# Fitting a nanobody to a ParB/Srx domain

How do you grip a surface that is greasy in one spot and polar all around it? This site, on a bacterial ParB/Srx family N-terminal domain-containing protein, sets a tryptophan among lysines, arginines and glutamines. A binder has to cover the ring while giving its neighbors partners to replace the water they lose.

Target: KTFMILPWAGCSLNPKDIHFMQSSIKNQTGAHTVLDNAKALSNGSLKPSDLPAIKVWKDPSGKIWTLDHRRLAAFKIAGLNEVPVQWATPKEIAGQMWKMTTKTNGESIILKLGDGIKQIIGG

Starting nanobody: QVQLVESGGGLVQAGGSLRLSCAASGFTIGDYDSAWYRQAPGKEREWVAAIFSADGITKYADSVKGRFTISRDNAKNTVYLQMNSLKPEDTAVYYCYVVKGNEYWGQGTQVTVSA

Folding the sequences together gives this model.
């Protein structure tokens, strides 16, 4: 691997350093939920490398944000210290800025479980 | 195999209305945040409106607030953009947009507003 020492390739970060752009997310996505994935990550039946890397970006102050809120929430619940990341392109960042709805400067996100039930992730 | 198909575009006189539809297949659209973008000739694609899956909250670009309404019908797996009080500057190709891991775009539907 003589040429492929690229700063963005194979990158990982501590989920504690990554912030949510959105104020809330829905627990269920297709056949899976954030909570089920978090449990599987906690007990080792699902590895972070088995999931697509979460896309992240850094603002001018150095703060790191994710475009992929549900997976970050699962990583935080699971208590992981290192997860694979991919740096988002400027086009992806610009195209998803409307997602910036956080009321906690990205420290937490509300996970909506249905029927008015919710859980705060992060903080 | 995520697929988004827009329809409802056309030619309309200024002050008129159109409703765009974005029919989703291969996934449940209500599980994901959805947006509309538009691109006028020679300009960059710009965000128009969004609807969030978690709470159904809607957001709009300043240029369309009060005139456009985004909505979702989960039974039809479809997102809509109701466009009222159309102006010539609304002329563009309108694209449906969803992020489901990757970004997914429809092929677009042309809206042309004549003076």
């Amino acid at each position: 691997k003589t040429f492929m020492i690229l700063p963005w390739a194979g990158c990982s970060l501590n989920p504690k350093d990554i912030h949510f752009m959105q104020s809330s997310i829905k627990n269920q996505t297709g056949a899976h939920t954030v909570l089920d994935n978090a449990k599987a990550l906690s007990n080792g039946s699902l590895k972070p490398s088995d999931l697509p890397a979460i896309k992240v970006w850094k603002d001018p102050s150095g703060k790191i944000w994710t475009l992929d809120h549900r997976r970050l929430a699962a990583f935080k619940i699971a208590g992981l210290n290192e997860v694979p990341v991919q740096w988002a392109t400027p086009k992806e960042i610009a195209g998803q800025m409307w997602k910036m709805t956080t009321k906690t400067n990205g420290e937490s996100i509300i996970l909506k479980l249905g029927d008015g039930i919710k859980q705060i992730i992060g903080g | 195999q995520v697929q988004l198909v827009e329809s409802g575009g056309g030619l309309v006189q200024a002050g008129g209305s159109l409703r765009l539809s974005c029919a989703a297949s291969g996934f449940t659209i209500g599980d994901y945040d959805s947006a509309w973008y538009r691109q006028a000739p020679g300009k960059e694609r710009e965000w128009v409106a969004a609807i969030f899956s978690a709470d159904g909250i809607t957001k709009y670009a300043d240029s369309v607030k009060g005139r456009f309404t985004i909505s979702r019908d989960n039974a039809k797996n479809t997102v809509y953009l109701q466009m009222n009080s159309l102006k010539p500057e609304d002329t563009a190709v309108y694209y449906c947009y969803v992020v489901k891991g990757n970004e997914y775009w429809g092929q677009g539907t042309q809206v042309t507003v004549s003076a």

Every structure and binding effect here is computed, not measured. Numbering runs sequentially along each chain, not by an antibody scheme. Each step changes the parent, meaning the best design so far.

## 1. D31Q, D33S and A54S

In the binder's CDR1, Asp31 forms a salt bridge with target Lys26, and Asp33 touches target Gln22 and Trp98. CDR2's Ala54 rests on the target's Ser24–Lys26 strand. For this variant, predicted affinity declines sharply. No reliable pose emerges, and the blame can't be divided.

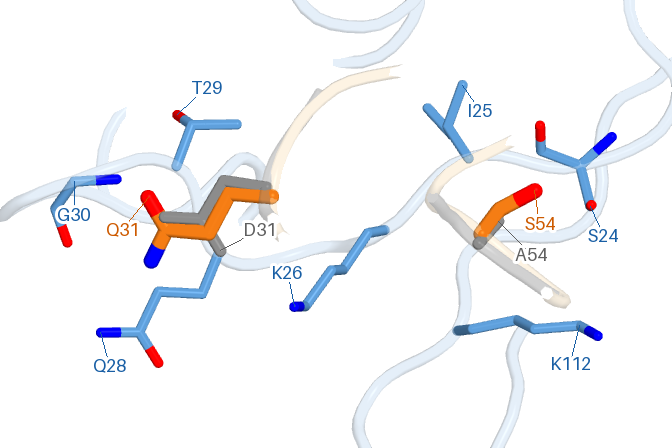
A54S and D31Q, laid onto the parent's pose near target Ser24, Lys26 and Thr29, with old side chains gray, new ones orange and target residues blue. Here and below, any dashes link polar atoms that lie close in one sampled model; the text goes by what most predictions agree on, which may be fewer bonds.

## 2. F52S

Binder Phe52, in CDR2, lies against target Gln22, Trp98, Lys99 and Thr101. The way I see it, F52S is a large loss for predicted binding. The complex becomes uncertain, probably because serine is too small and polar to cover the tryptophan.

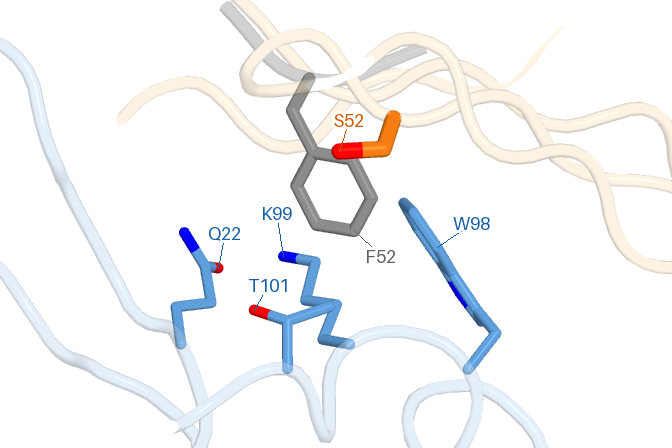
F52S beside target Gln22, Trp98, Lys99 and Thr101.

## 3. A54N

Binder Ala54 fits its methyl group against target Ser24, Ile25 and Lys26. A54N sends predicted binding far below the parent's. No convincing pose remains, suggesting little room for an amide here.

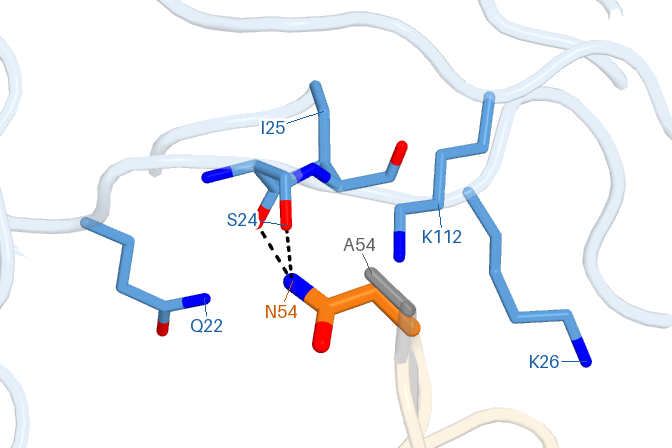
A54N beside target Ser24, Ile25 and Lys26.

## 4. G30S, F52S and G101I

On the binder, Gly30's backbone hydrogen-bonds to target Lys26, Phe52 covers target Trp98, and CDR3's Gly101 grazes target Asp68 and Arg71. When these changes enter the parent, modelled binding declines steeply, without a dependable pose. F52S does that alone, so we learn little about the others.

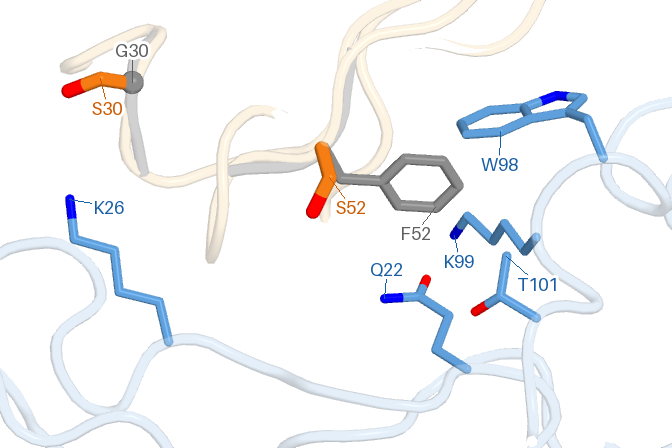
F52S and G30S, laid onto the parent's pose near target Lys26 and Trp98.

## 5. E103T

Binder Glu103, in CDR3, sits near the like charge of target Glu92. For the E103T variant, predicted affinity declines. Threonine only brushes target Gln96, and binder Asp31 loses its backbone hydrogen bond to target Arg70. Removing the repulsion is apparently not enough.

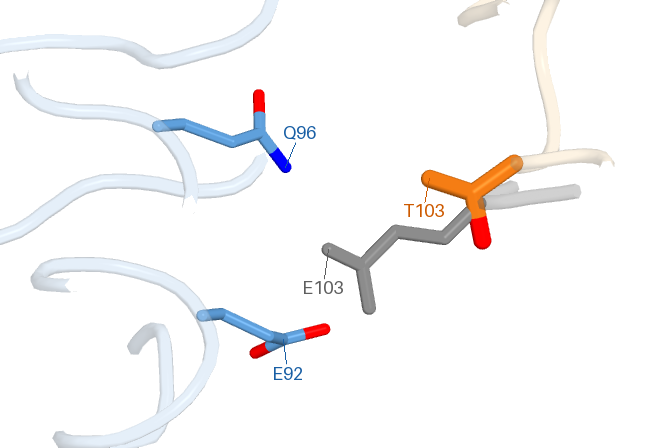
E103T beside target Glu92 and Gln96.

## 6. D33N and D55L

Binder Asp33 hydrogen-bonds to target Gln22 and leans on Trp98, while CDR2's Asp55 hydrogen-bonds to target Ser24. I read this pair as a large loss for predicted binding. The pose is unresolved. Leucine's side chain cannot hydrogen-bond, but either change could be responsible.

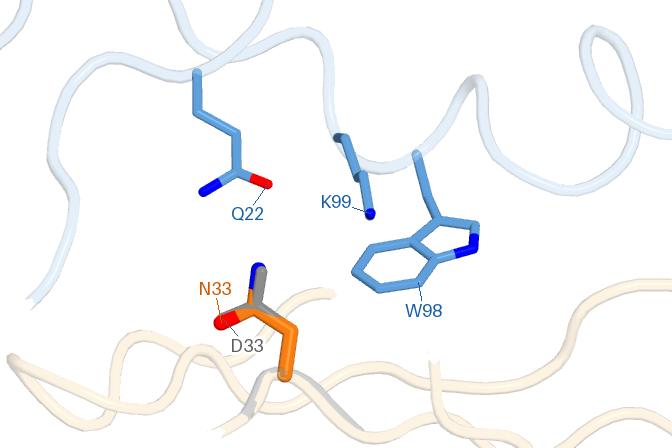
D33N, laid onto the parent's pose near target Gln22, Trp98 and Lys99.

## 7. G101T

Binder Gly101 makes only glancing contact with target Asp68 and Arg71. With G101T, predicted binding is far down against the parent, and no trustworthy pose appears. The contacts don't explain it, though a side chain branching next to the backbone may distort CDR3.

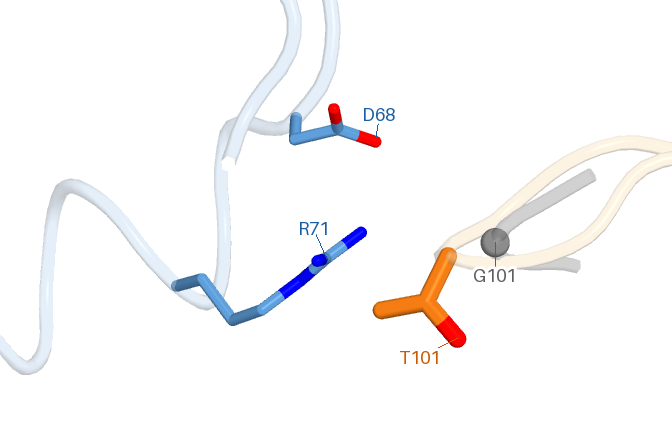
G101T, laid onto the parent's pose near target Asp68 and Arg71.

## 8. Y97E

Binder Tyr97, in CDR3, hydrogen-bonds to target Gln96 and presses against Trp98. When Y97E is introduced, computed binding declines. Glutamate finds no lasting partner, and binder Asp33 loses its bond to target Gln22. A carboxylate is probably a poor substitute for a ring beside tryptophan.

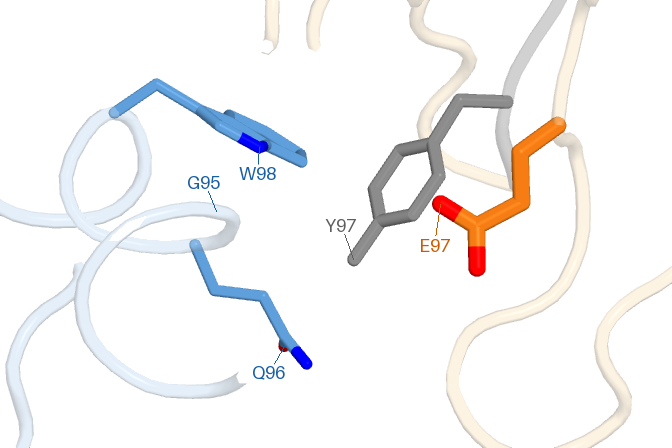
Y97E beside target Gly95, Gln96 and Trp98.

## 9. Y32H, G101D and E103K

On the binder, CDR1's Tyr32 skims target Thr29 and Arg70, Gly101 skims target Asp68 and Arg71, and Glu103 lies near target Glu92. For this variant, predicted affinity improves, making it the new parent.

His32 settles against target Thr29 and hydrogen-bonds to Arg70, which also gains a bond to binder Val99's backbone. Asp101 and Lys103 hardly touch the target, although their charges may suit target Arg71 and Glu92. Binder Asp31 shifts from target Thr29 to Gln28, and binder Tyr97 loses its bond to target Gln96. No single change can claim the gain.

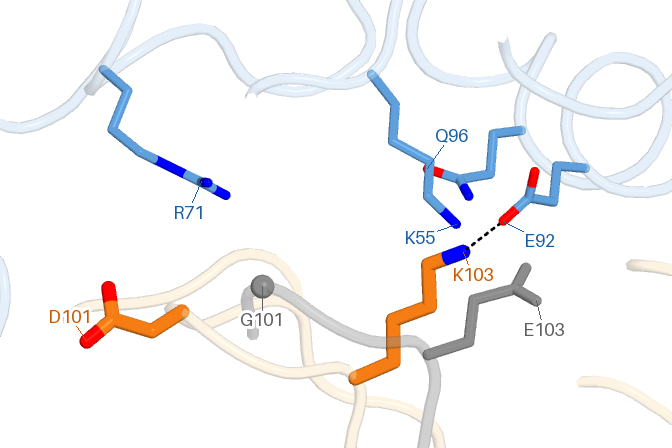
E103K and G101D near target Arg71, Glu92 and Gln96.

## 10. H32N and S53R

Binder His32 engages target Thr29 and Arg70, while CDR2's Ser53 just reaches target Lys26. To my eye, these changes are a major loss for predicted binding. No credible pose results. Arginine may be unwelcome near lysine, but losing the histidine could matter too.

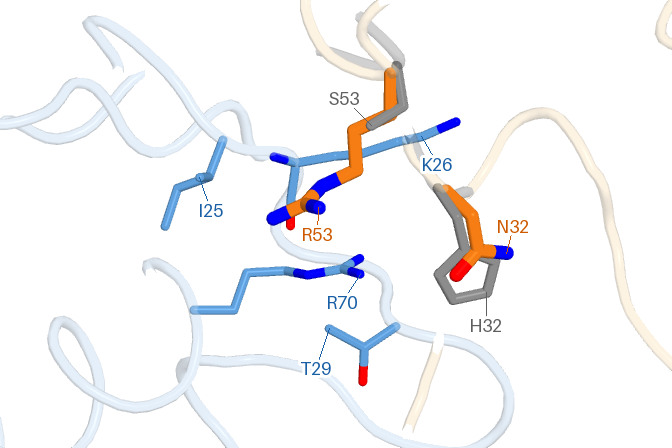
H32N and S53R, laid onto the parent's pose near target Lys26, Thr29 and Arg70.

## 11. H32Y and A54S

Binder His32 bonds to target Arg70, and binder Ala54 lines the target's Ser24–Lys26 strand. With H32Y and A54S, predicted binding is down from the parent. Tyr32 keeps target Thr29 but drops the Arg70 bond, while Ser54 hydrogen-bonds to target Ser24. The backbones of binder Gly30 and Asp31 release target Lys26 and Arg70, so a loosened CDR1 may outweigh serine's new bond.

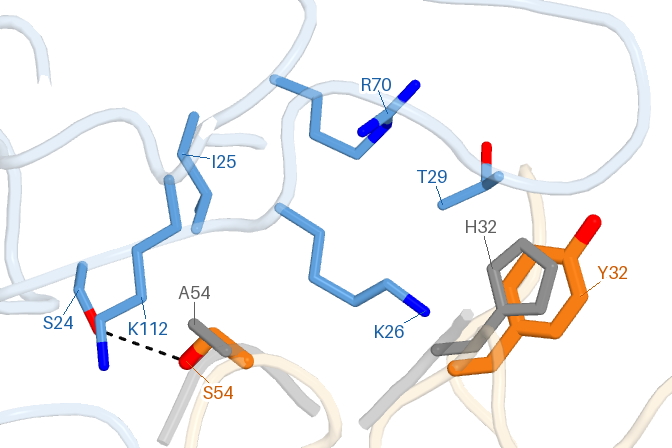
A54S and H32Y near target Ser24, Thr29 and Arg70.

## 12. G30L and S53Y

Binder Gly30 meets target Lys26 through its backbone, and binder Ser53 grazes the same lysine. When both changes enter the parent, modelled binding falls steeply. The pose is uncertain, and either bulky newcomer might crowd the site.

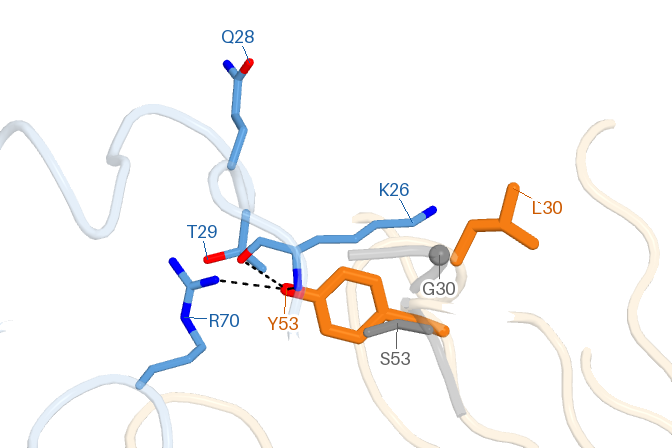
S53Y and G30L near target Lys26, Gln28, Thr29 and Arg70.

## 13. H32Y, F52L and K103E

On the binder, His32 holds target Arg70, Phe52 spans target Gln22, Trp98, Lys99 and Thr101, and Lys103 brushes target Gln96. For this variant, predicted affinity declines. Leu52 still touches target Gln22 and Trp98, but Tyr32 bonds to target Gly30's backbone instead of Arg70, and Glu103 again faces target Glu92. Binder Asp31 also loses its salt bridge. The cost could come from any of these.

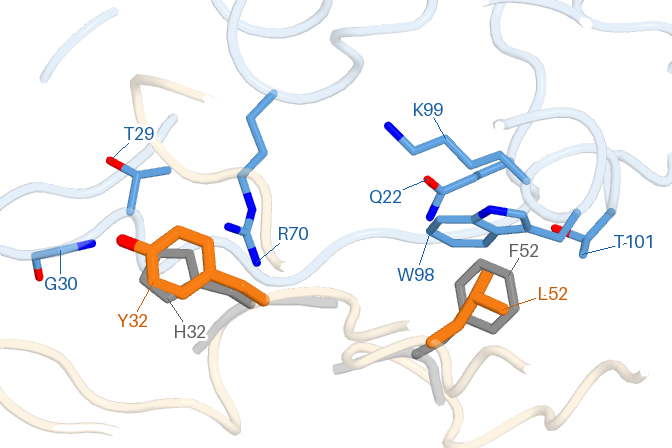
F52L and H32Y near target Gly30, Arg70 and Trp98.

## 14. F52L and D55E

Binder Phe52 covers target Trp98 and its neighbors, and binder Asp55 hydrogen-bonds to target Ser24. As I see it, this pair is a gain for predicted binding, and both changes carry forward.

Leu52 now rests on target Trp98 alone. The longer Glu55 hydrogen-bonds to target Gln22 and Thr101, holding Ser24 through its backbone. Leucine may leave room for glutamate to reach polar groups the ring once covered, though neither change is tested alone. Binder Glu44 and Ser53 pick up target Lys91 and Lys26, respectively, while binder Asp31's salt bridge disappears.

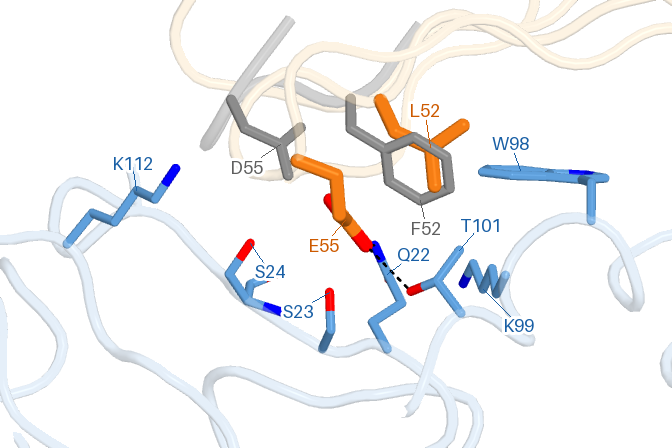
F52L and D55E near target Gln22, Ser24, Trp98 and Thr101.

## 15. S53A and E55Q

Binder Ser53 lies against target Lys26, and binder Glu55 links target Gln22, Ser24 and Thr101. With S53A and E55Q, predicted binding is far below the parent's, with no secure pose. The missing hydroxyl, the missing charge or both could be the cause.

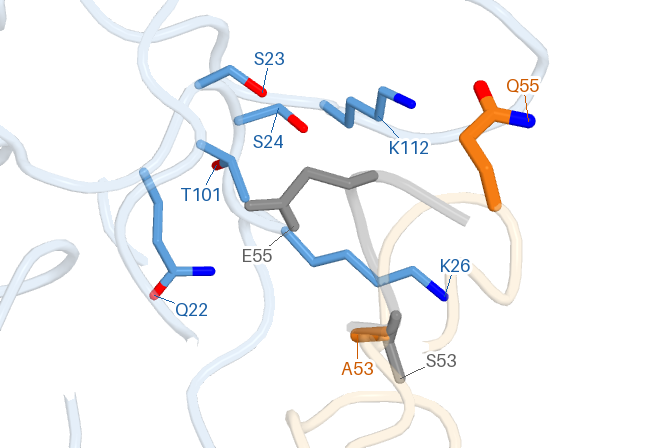
E55Q and S53A, laid onto the parent's pose near target Gln22, Lys26 and Thr101.

## 16. S53D

Binder Ser53 rests on the positively charged target Lys26. When S53D is introduced, computed binding declines sharply. Aspartate does form a salt bridge with the lysine, but binder His32 loses target Arg70, and binder Asp31 and Asp33 slip off target Gln28 and Trp98. The ion pair seems to come at CDR1's expense.

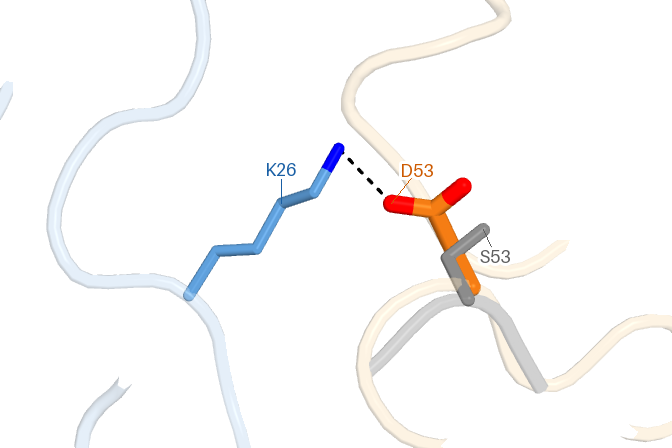
S53D beside target Lys26.

## 17. K100G

Binder Lys100, in CDR3, lightly touches target Thr29, Gly30 and Arg70. For the K100G variant, predicted affinity improves, and it becomes the parent. Glycine only grazes target Thr29 and Arg70, so its contacts don't explain the gain. It may relieve repulsion from the arginine or let the loop relax.

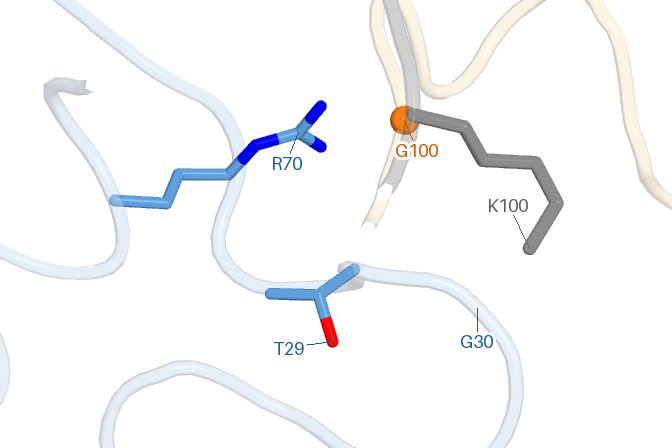
K100G beside target Thr29, Gly30 and Arg70.

## 18. A54K

Binder Ala54 nestles against target Ser24 and Ile25, its backbone bonded to target Lys112. I count A54K as a large loss for predicted binding. No reliable pose survives, plausibly because a long cation fits badly in a tight spot near target lysines.

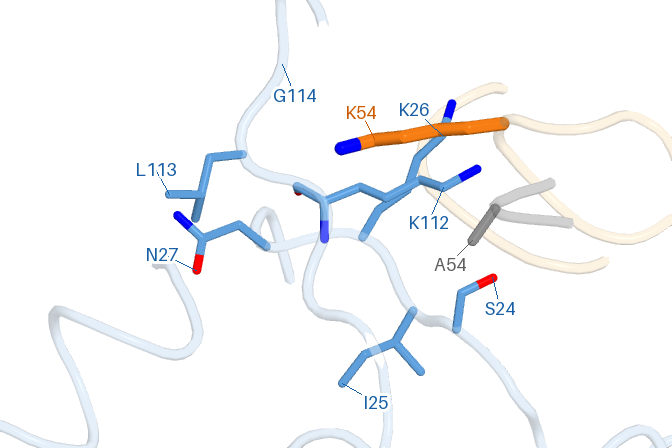
A54K, laid onto the parent's pose near target Ser24, Ile25, Lys26 and Lys112.

## What this target wants

The best design comes from step 17 and carries Y32H, F52L, D55E, K100G, G101D and E103K. Its predicted binding is far better than the start's, with a confidently modelled interface.

Final nanobody: QVQLVESGGGLVQAGGSLRLSCAASGFTIGDHDSAWYRQAPGKEREWVAAILSAEGITKYADSVKGRFTISRDNAKNTVYLQMNSLKPEDTAVYYCYVVGDNKYWGQGTQVTVSA

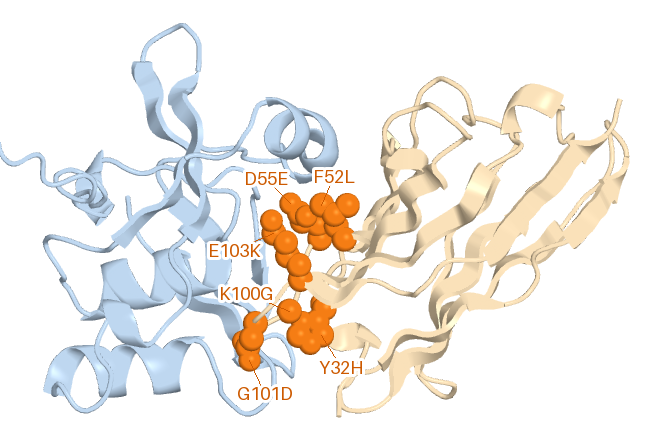
The final complex, with the target pale blue, the binder pale orange and changed side chains as orange spheres.

The predictions favor enclosing target Trp98 with binder Ala35, Tyr37, Trp47, Ala50 and a sizable hydrophobic residue at 52. Around that core, they favor polar partners: binder Asp33 and Glu55 for target Gln22, Glu55 also for target Thr101, His32 for target Thr29 and Arg70, Asp101 for target Thr29, and Glu44 for target Lys91. Binder Lys103 avoids a like charge near target Glu92. Several of these preferences rest on grouped changes or modelled contacts alone.

The predictions also favor small binder residues: Gly30, Ser53 and Ala54 along the target strand, and Gly100 near target Arg70. On the binder, they argue against serine at 52, bulk at 54, glutamate replacing Tyr97 and threonine at 101. They also warn against aspartate at 53, where a new salt bridge comes with weaker predicted binding.